Designing a nanobody against ribosomal protein bS6

The only tryptophan in the small ribosomal subunit protein bS6 lies on a strand, among charged and hydrophobic side chains. Those strands and a nearby helical stretch form the site for this nanobody. Every structure and every gain or loss in binding here is a computed prediction, unconfirmed by experiment.

Target sequence: MKYYEIVLMIHPDKSDKVKVFISNYNRFIVEKKGKVHRTEDWGRRQLAYPIKKLQKAHYILMNIELSSNYIHEVRKKIQFDNFIIRHLIMCTTKNNITPSIMMNAVKEQQQEKRLSPVTNRSLVS

Starting nanobody: QVKLEESGGGLVQAGGSLRLSCAASGRTGIIYYMGWFRQTPGKERELVAAIRWRSGDTHYADSVKGRFTISRDNAKSTVYLQMNSLKPEDTAVYYCAALLLMSEPLYWGPGTQVTVSS

Modelled complex:
């Protein structure tokens, strides 16, 4: 059993369906013998830049406990959901979600710089 | 695009206090986490304190627990670090960091020097 934080960015036109959406994902996780520890409905939020010409998305955060054998099924369900415009799935620890998220982001940024030579000059003038 | 600007660094005697601020500007509506890292010469940046933006849940490095307090003002997109009972080993460049959700993952401020003299 491992802990995950899942962030879903849902098409803003589906904000009225979010409760049903959350319920369906909760049921799917429980069917895989997982647990949902926290669900946060952030509502519609302004994006830092447009995604698929959208200026806003409806954000949902979930903290779940699930066997690593089943996380790929959750990822597949998310990937084939036409209403999810972006997602993030992060493996975390039960007691240190915030520092794990921050430290993982730092590590990913450092790893990208080592594996990607300086070919990404600023594309934004 | 998000820009971070720290303020409040400086020189202080051991036992003193200092308050750092970090204001985020630009498209800040999707701030996910904010925190403070610090770096001394020859070492990697280390996490000092972090806050989950929406919930306000906080975390502190063991070395600063009970002495430092992180807080935020969501309306101003600003994070603060109150540093009390400062020690010479707290001397470092302090960097504000923001994690934005799925747009551009990690932004850094330019850093502010904190020097604690004995």
């Amino acid at each position: 059993m491992k802990y995950y934080e899942i962030v879903l960015m849902i098409h803003p036109d589906k904000s009225d369906k979010v409760k049903v959406f959350i319920s369906n994902y909760n049921r799917f996780i429980v069917e895989k013998k997982g647990k949902v520890h926290r669900t946060e409905d952030w509502g519609r939020r302004q994006l830092a830049y447009p995604i698929k010409k959208l200026q806003k998305a409806h954000y949902i955060l979930m903290n779940i406990e699930l066997s690593s054998n089943y996380i790929h099924e959750v990822r597949k369900k998310i990937q084939f959901d036409n209403f999810i415009i972006r997602h993030l799935i992060m493996c975390t620890t039960k007691n240190n979600i915030t520092p794990s998220i921050m430290m993982n982001a730092v590590k990913e940024q450092q790893q990208e710089k080592r594996l990607s030579p300086v070919t990404n000059r600023s594309l934004v003038s | 695009q998000v820009k971070l600007e720290e303020s409040g660094g400086g020189l202080v005697q051991a036992g003193g206090s200092l308050r750092l601020s970090c204001a985020a500007s630009g498209r800040t509506g999707i701030i996910y986490y904010m925190g403070w890292f610090r770096q001394t010469p020859g070492k990697e940046r280390e996490l000092v304190a972090a806050i989950r933006w929406r919930s306000g849940d906080t975390h502190y490095a063991d070395s600063v627990k009970g002495r430092f307090t992180i807080s935020r003002d969501n309306a101003k997109s600003t994070v603060y670090l109150q540093m009390n009972s400062l020690k010479p080993e707290d001397t470092a460049v302090y960097y504000c960091a923001a994690l934005l959700l799925m747009s551009e993952p990690l932004y850094w401020g330019p850093g502010t020097q904190v020097t604690v003299s004995s």

Numbering runs sequentially along each chain, not by an antibody scheme. All swaps are in the binder, and each design is compared with the template, the best design so far.

What does G35->K do in CDR1, where the glycine only grazes target M102? Predicted affinity falls, and the model finds no reliable pose. A long, charged side chain may be hard to fit beside this hydrophobic residue.

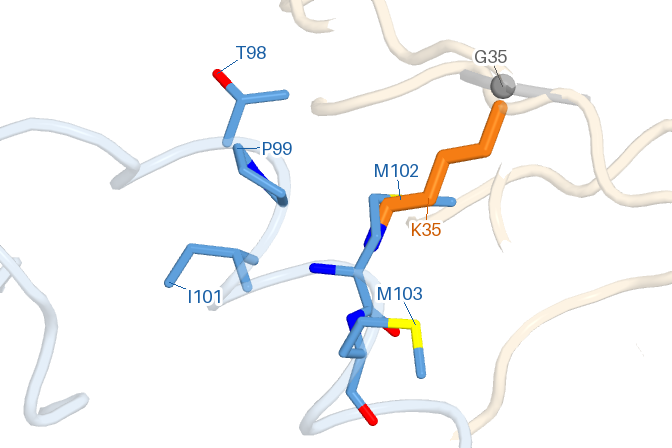
G35->K overlaid on the template's pose near target T98, P99, I101, M102 and M103, with the old side chain gray, the new one orange and target residues blue. Here and below, any dashes link polar atoms that lie close in one sampled model; a bond that most other predictions lack is treated as absent in the text.

How do R54->I in CDR2 and M102->F in CDR3 fare? The arginine lies against target W42 and hydrogen-bonds to the D41 backbone, close to the like charge of R45. The methionine contacts target M9, R86, H87 and L88. The predicted gain is large, and this design becomes the template. Isoleucine packs against target W42 and R45, while phenylalanine keeps the methionine's partners and adds target Y59. Relieved repulsion and fuller packing could both contribute.

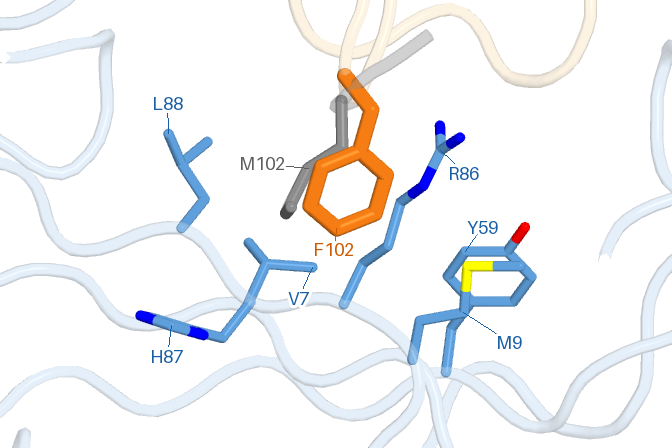
M102->F among target V7, M9, Y59, R86, H87 and L88.

What about Y33->T in CDR1 with L101->W in CDR3? The tyrosine hydrogen-bonds to target E5 and rests on T98, I101 and M102, and the leucine touches target V7 and Y59. The design is predicted to bind far worse, with no dependable pose. Threonine probably cannot span the tyrosine's contacts, and tryptophan may crowd the strands.

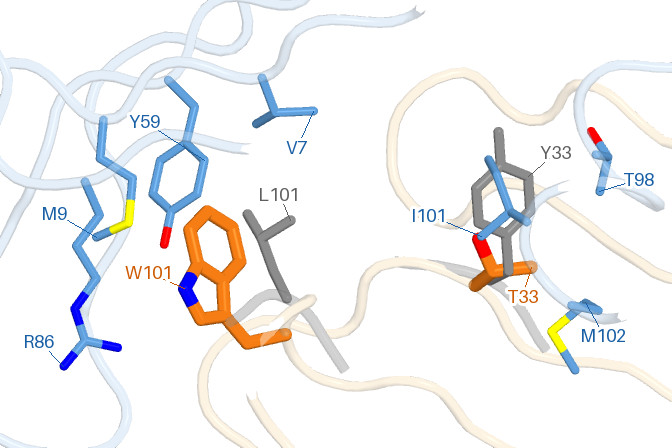
L101->W and Y33->T with target V7, M9, Y59, R86, T98, I101 and M102.

What follows from Y32->D in CDR1 and S55->R in CDR2? The tyrosine hydrogen-bonds to target E5 and packs against V7, W42 and L88, while the serine skims target R38 and E40. Predicted affinity falls steeply, and the placement becomes uncertain. Aspartate would replace a well-packed ring with a negative charge near target E5, though the arginine may also hurt.

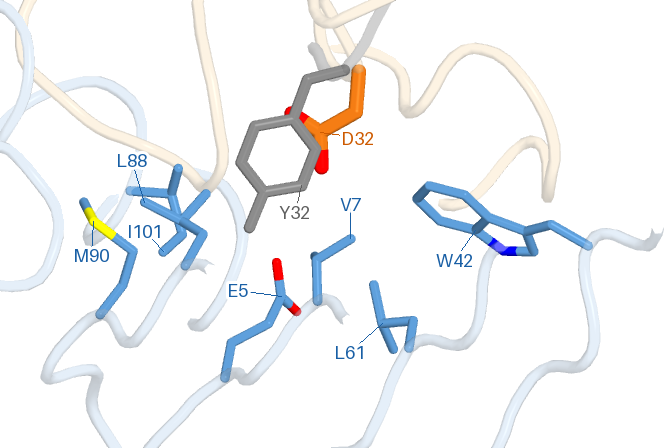
Y32->D overlaid on the template's pose near target E5, V7, W42, L61, L88, M90 and I101.

How does P105->L fare in CDR3, where the proline hardly reaches target Q109? It ranks lower. Leucine makes the same marginal contact, so the contacts leave the loss unexplained.

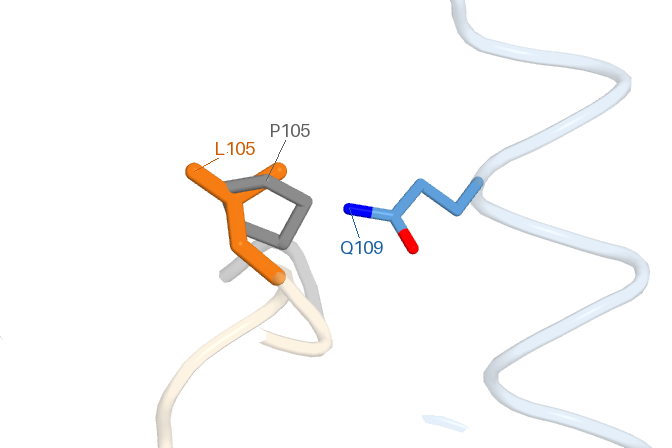
P105->L beside target Q109.

What happens with I30->M in CDR1 and L101->A? The isoleucine rests on target R45 and Y59, the leucine on target V7 and Y59. Predicted affinity holds about level, and the template stays. Methionine adds target W42, alanine loses steady contact, and binder F102 reaches target V7, perhaps making up for the missing leucine.

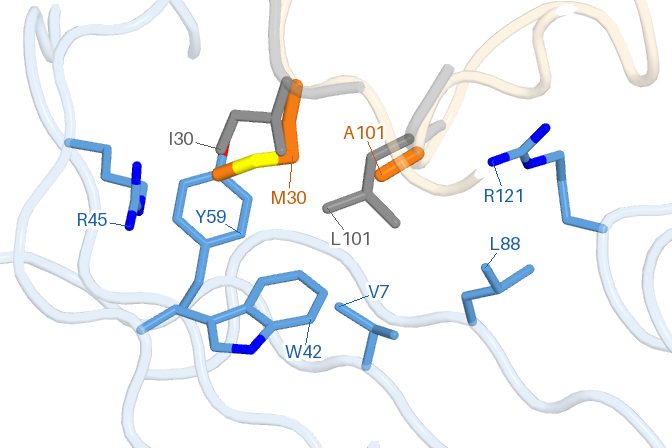
I30->M and L101->A with target V7, W42, R45, Y59, L88 and R121.

What does H59->G do in CDR2, where the histidine leans on target T98 and P99? The design is predicted to bind more tightly and becomes the template. Glycine scarcely touches either residue, but binder A50 now packs against target T98 and M102. Removing the ring seems to let the helix settle closer.

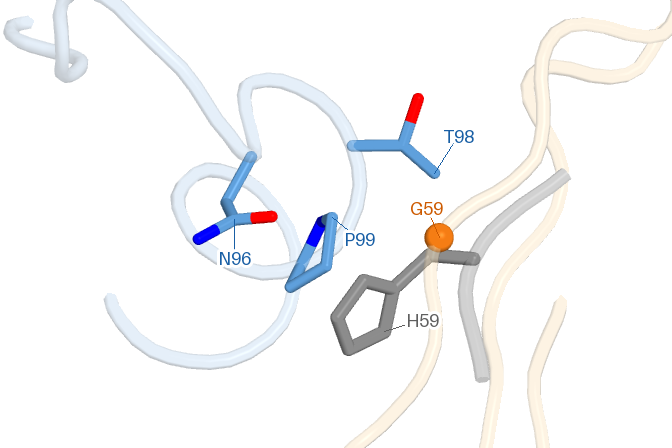
H59->G near target N96, T98 and P99.

How do A50->Q, I54->D and S55->T fare together in CDR2? The alanine contacts target T98 and M102, the isoleucine contacts target W42 and R45, and the serine hydrogen-bonds to target E40. The result is a large predicted loss. The binder adopts a different pose, with glutamine grazing target C91, aspartate against target I101 and threonine lacking a steady partner. Polar groups at two packing positions may disfavor the earlier fit.

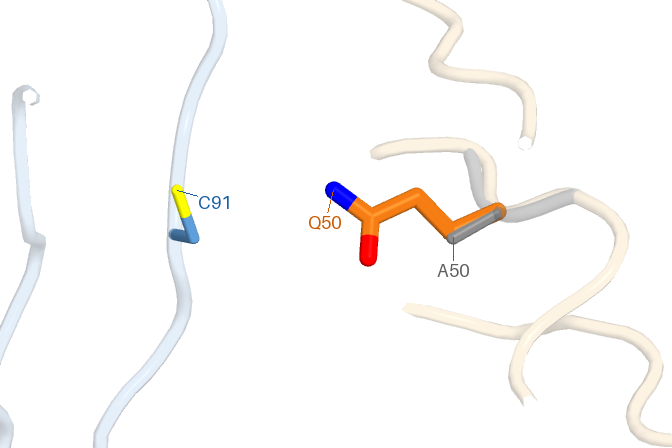
A50->Q near target C91, with the two binders superimposed.

What comes of S55->G with A97->L and P105->Y in CDR3? The serine hydrogen-bonds to target E40, while the alanine and proline only brush target M102 and Q109, respectively. Predicted affinity rises, and all three swaps enter the template. Leucine packs against target M102, as binder L99 now does too. Glycine gives up the hydrogen bond, and tyrosine just reaches target R121 and L123. Better burial of the target methionine is a plausible cause, though no swap is tested alone.

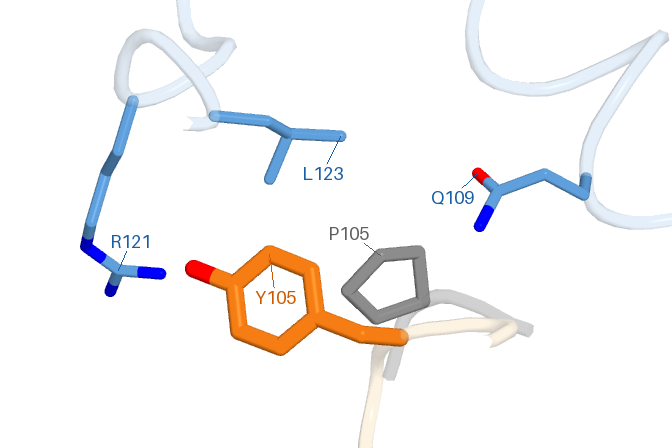
P105->Y near target Q109, R121 and L123.

What about G29->F in CDR1, A50->H and F102->W? The glycine grazes target A48, the alanine touches target M102, and the phenylalanine nestles among target V7, M9, Y59, R86, H87 and L88. This design ranks far lower and has no trustworthy pose. All three side chains grow, so crowding is likely, but its location is unclear.

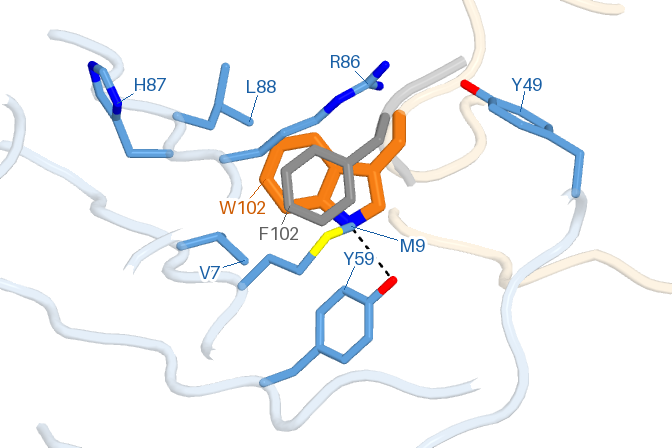
F102->W with target V7, M9, Y49, Y59, R86, H87 and L88.

What does G35->I do, given the glycine's faint contact with target M102? Predicted affinity falls sharply. Isoleucine only skims target M102 and V106, yet the pose shifts: binder Y33 leaves target T98 and I101, and binder A50 leaves target M102. Since lysine also ranks lower here, the likely problem is space rather than charge alone.

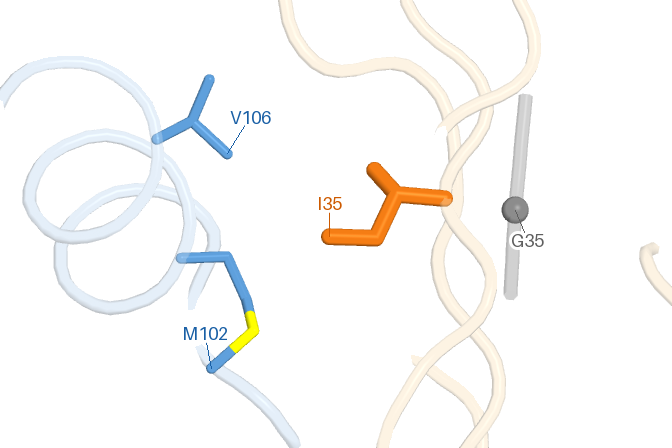
G35->I beside target M102 and V106.

And G29->N, at the glycine that brushes target A48? Predicted binding is essentially unchanged, so the template stands. Asparagine barely reaches target A48 and Y49, suggesting a peripheral position, although binder Y32 loses its packing against target W42.

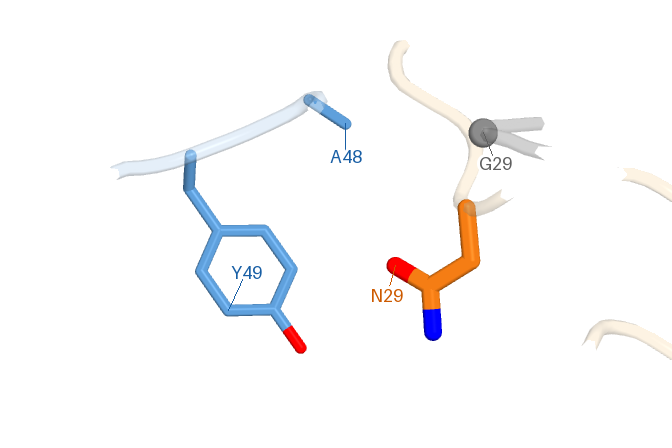
G29->N near target A48 and Y49.

How do I51->V and R52->Q in CDR2 combine with L101->A? The isoleucine grazes target T98, and the leucine contacts target V7 and Y59. The arginine forms a salt bridge with target E40 and touches L61, near the like charge of R38. The design is predicted to bind more weakly. Glutamine hydrogen-bonds to target E5 and meets W42, valine remains marginal, and alanine loses contact. Because L101->A is tolerated alongside I30->M, the lost salt bridge is a reasonable suspect.

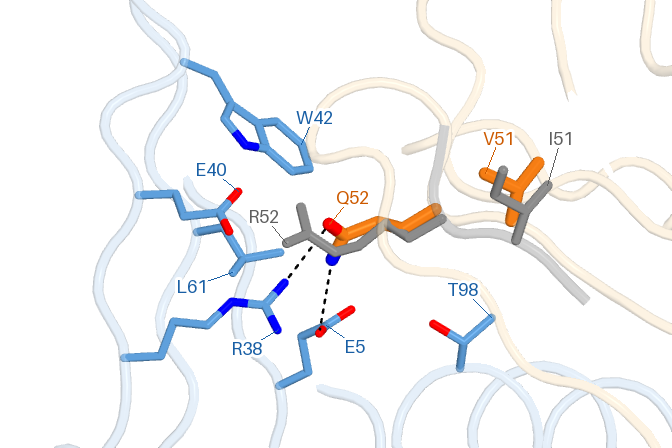
R52->Q and I51->V with target E5, R38, E40, W42, L61 and T98.

What happens with Y32->D, D57->S in CDR2 and L99->R in CDR3? The tyrosine engages target E5, V7, W42 and L88, the aspartate pairs with target R38, and the leucine lies on target M102 and A105. A large predicted loss follows, with no credible pose. Two hydrophobic contacts acquire charges and a salt bridge is removed, so the cost could be shared.

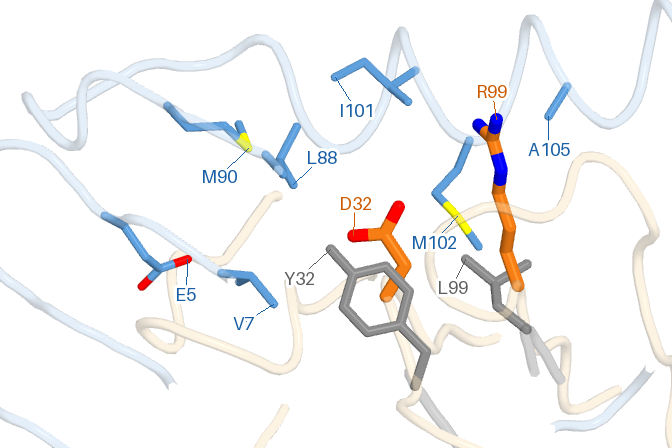
Y32->D and L99->R with target E5, V7, L88, M90, I101, M102 and A105.

How does G29->S fare with D57->Y? The glycine skims target A48, and the aspartate makes its salt bridge to target R38. The design ranks about the same, and neither swap is kept. Serine has no steady partner. Tyrosine packs against and hydrogen-bonds to target R38, and its backbone bonds to target T98, which may offset the lost charge pair.

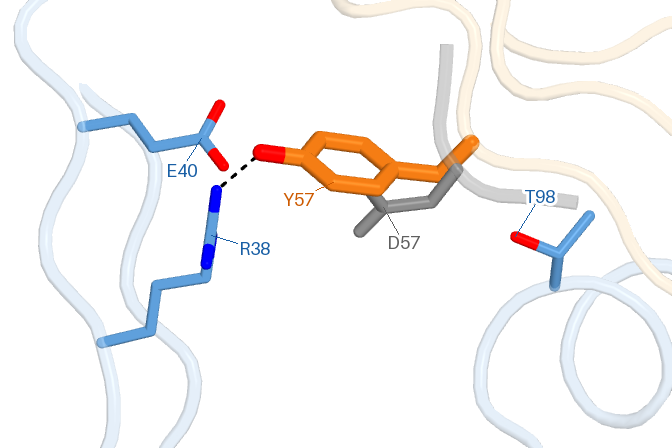
D57->Y near target R38, E40 and T98.

What of I51->L, L97->Y and L101->H? The isoleucine hardly touches target T98, binder L97 sits against target M102, and binder L101 against target V7 and Y59. Predicted affinity drops far, and no pose is well defined. Rings with polar groups may fit poorly in these two leucine sites.

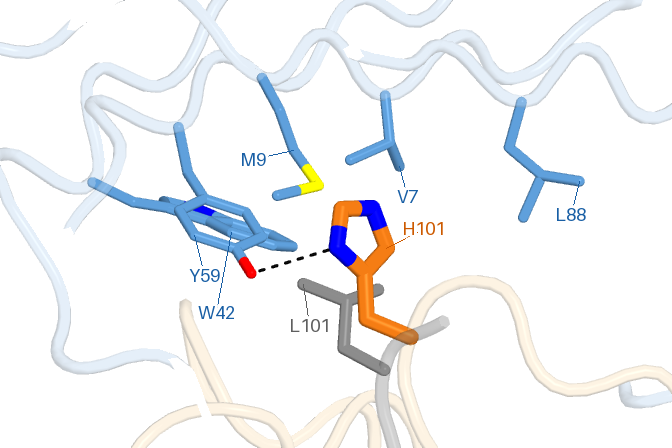
L101->H with target V7, M9, W42, Y59 and L88.

What do A50->S, T58->S in CDR2 and L106->F in CDR3 bring? The alanine contacts target M102, the threonine brushes target T98, and the leucine lies along target A105, V106 and Q109. The design is predicted to bind much worse. Binder S50 gains hydrogen bonds to target T98, binder S58 stays marginal, and phenylalanine loses target A105. The new bonds may not repay burying a hydroxyl, or the ring may suit the helix poorly.

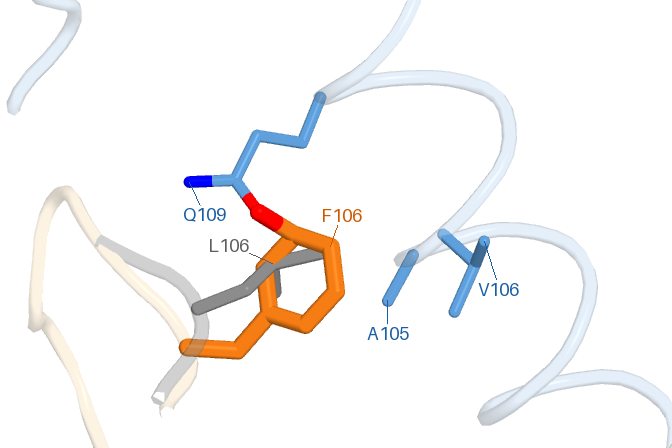
L106->F beside target A105, V106 and Q109.

How does Y33->F fare with A50->H? The tyrosine hydrogen-bonds to target E5 and packs against T98, I101 and M102, and the alanine also touches target M102. The predicted loss is large. Phenylalanine keeps the packing but lacks the hydrogen bond, while histidine contacts target T98 and P99 instead of M102. Either the missing hydroxyl or the added bulk could be responsible.

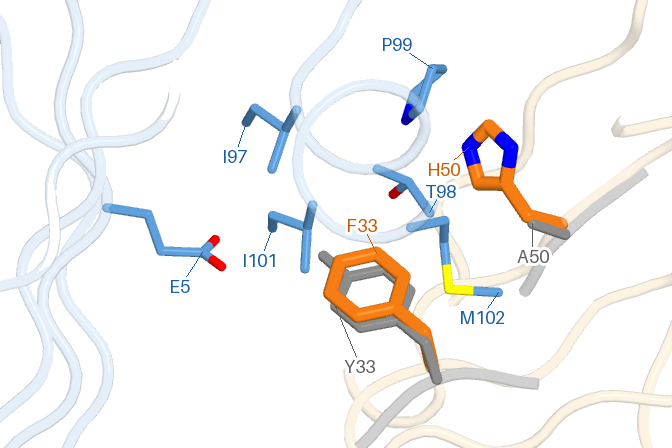
Y33->F and A50->H with target E5, I97, T98, P99, I101 and M102.

The best design overall carries R54->I, S55->G, H59->G, A97->L, M102->F and P105->Y. It is predicted to bind far better than the start, with a confidently modelled interface.

Final nanobody: QVKLEESGGGLVQAGGSLRLSCAASGRTGIIYYMGWFRQTPGKERELVAAIRWIGGDTGYADSVKGRFTISRDNAKSTVYLQMNSLKPEDTAVYYCLALLLFSEYLYWGPGTQVTVSS

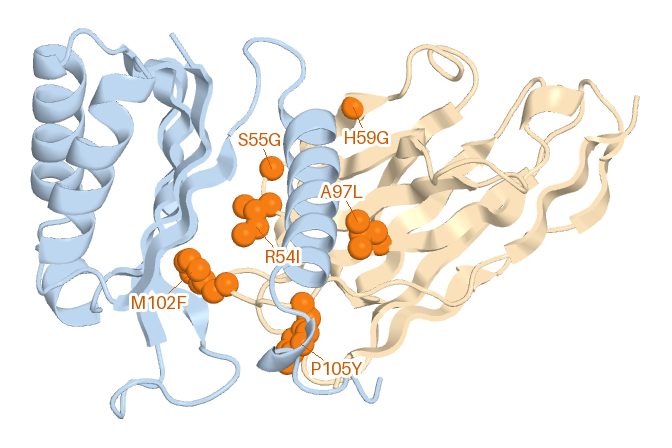
The whole final complex, with the target pale blue, the binder pale orange and side chains that differ from the start as orange spheres.

The predictions favor hydrophobic packing on both parts of this target. On the strands, binder F102 covers the patch around target V7, M9, Y59 and L88, and uncharged binder I54 meets target W42. On the helix, binder L97, L99 and L106 cover target M102, A105 and V106. Binder Y32 and Y33 combine ring packing with hydrogen bonds to target E5, and every design replacing either ranks far lower, though always with other swaps present.

Among the target's charged residues, the models favor an arginine at binder position 52 for E40, and accept aspartate or tyrosine at binder position 57 for R38. Near the helix they favor small residues: glycine at binder positions 35 and 59, and probably alanine at 50. They disfavor added bulk there, and suggest avoiding new charges at hydrophobic contacts.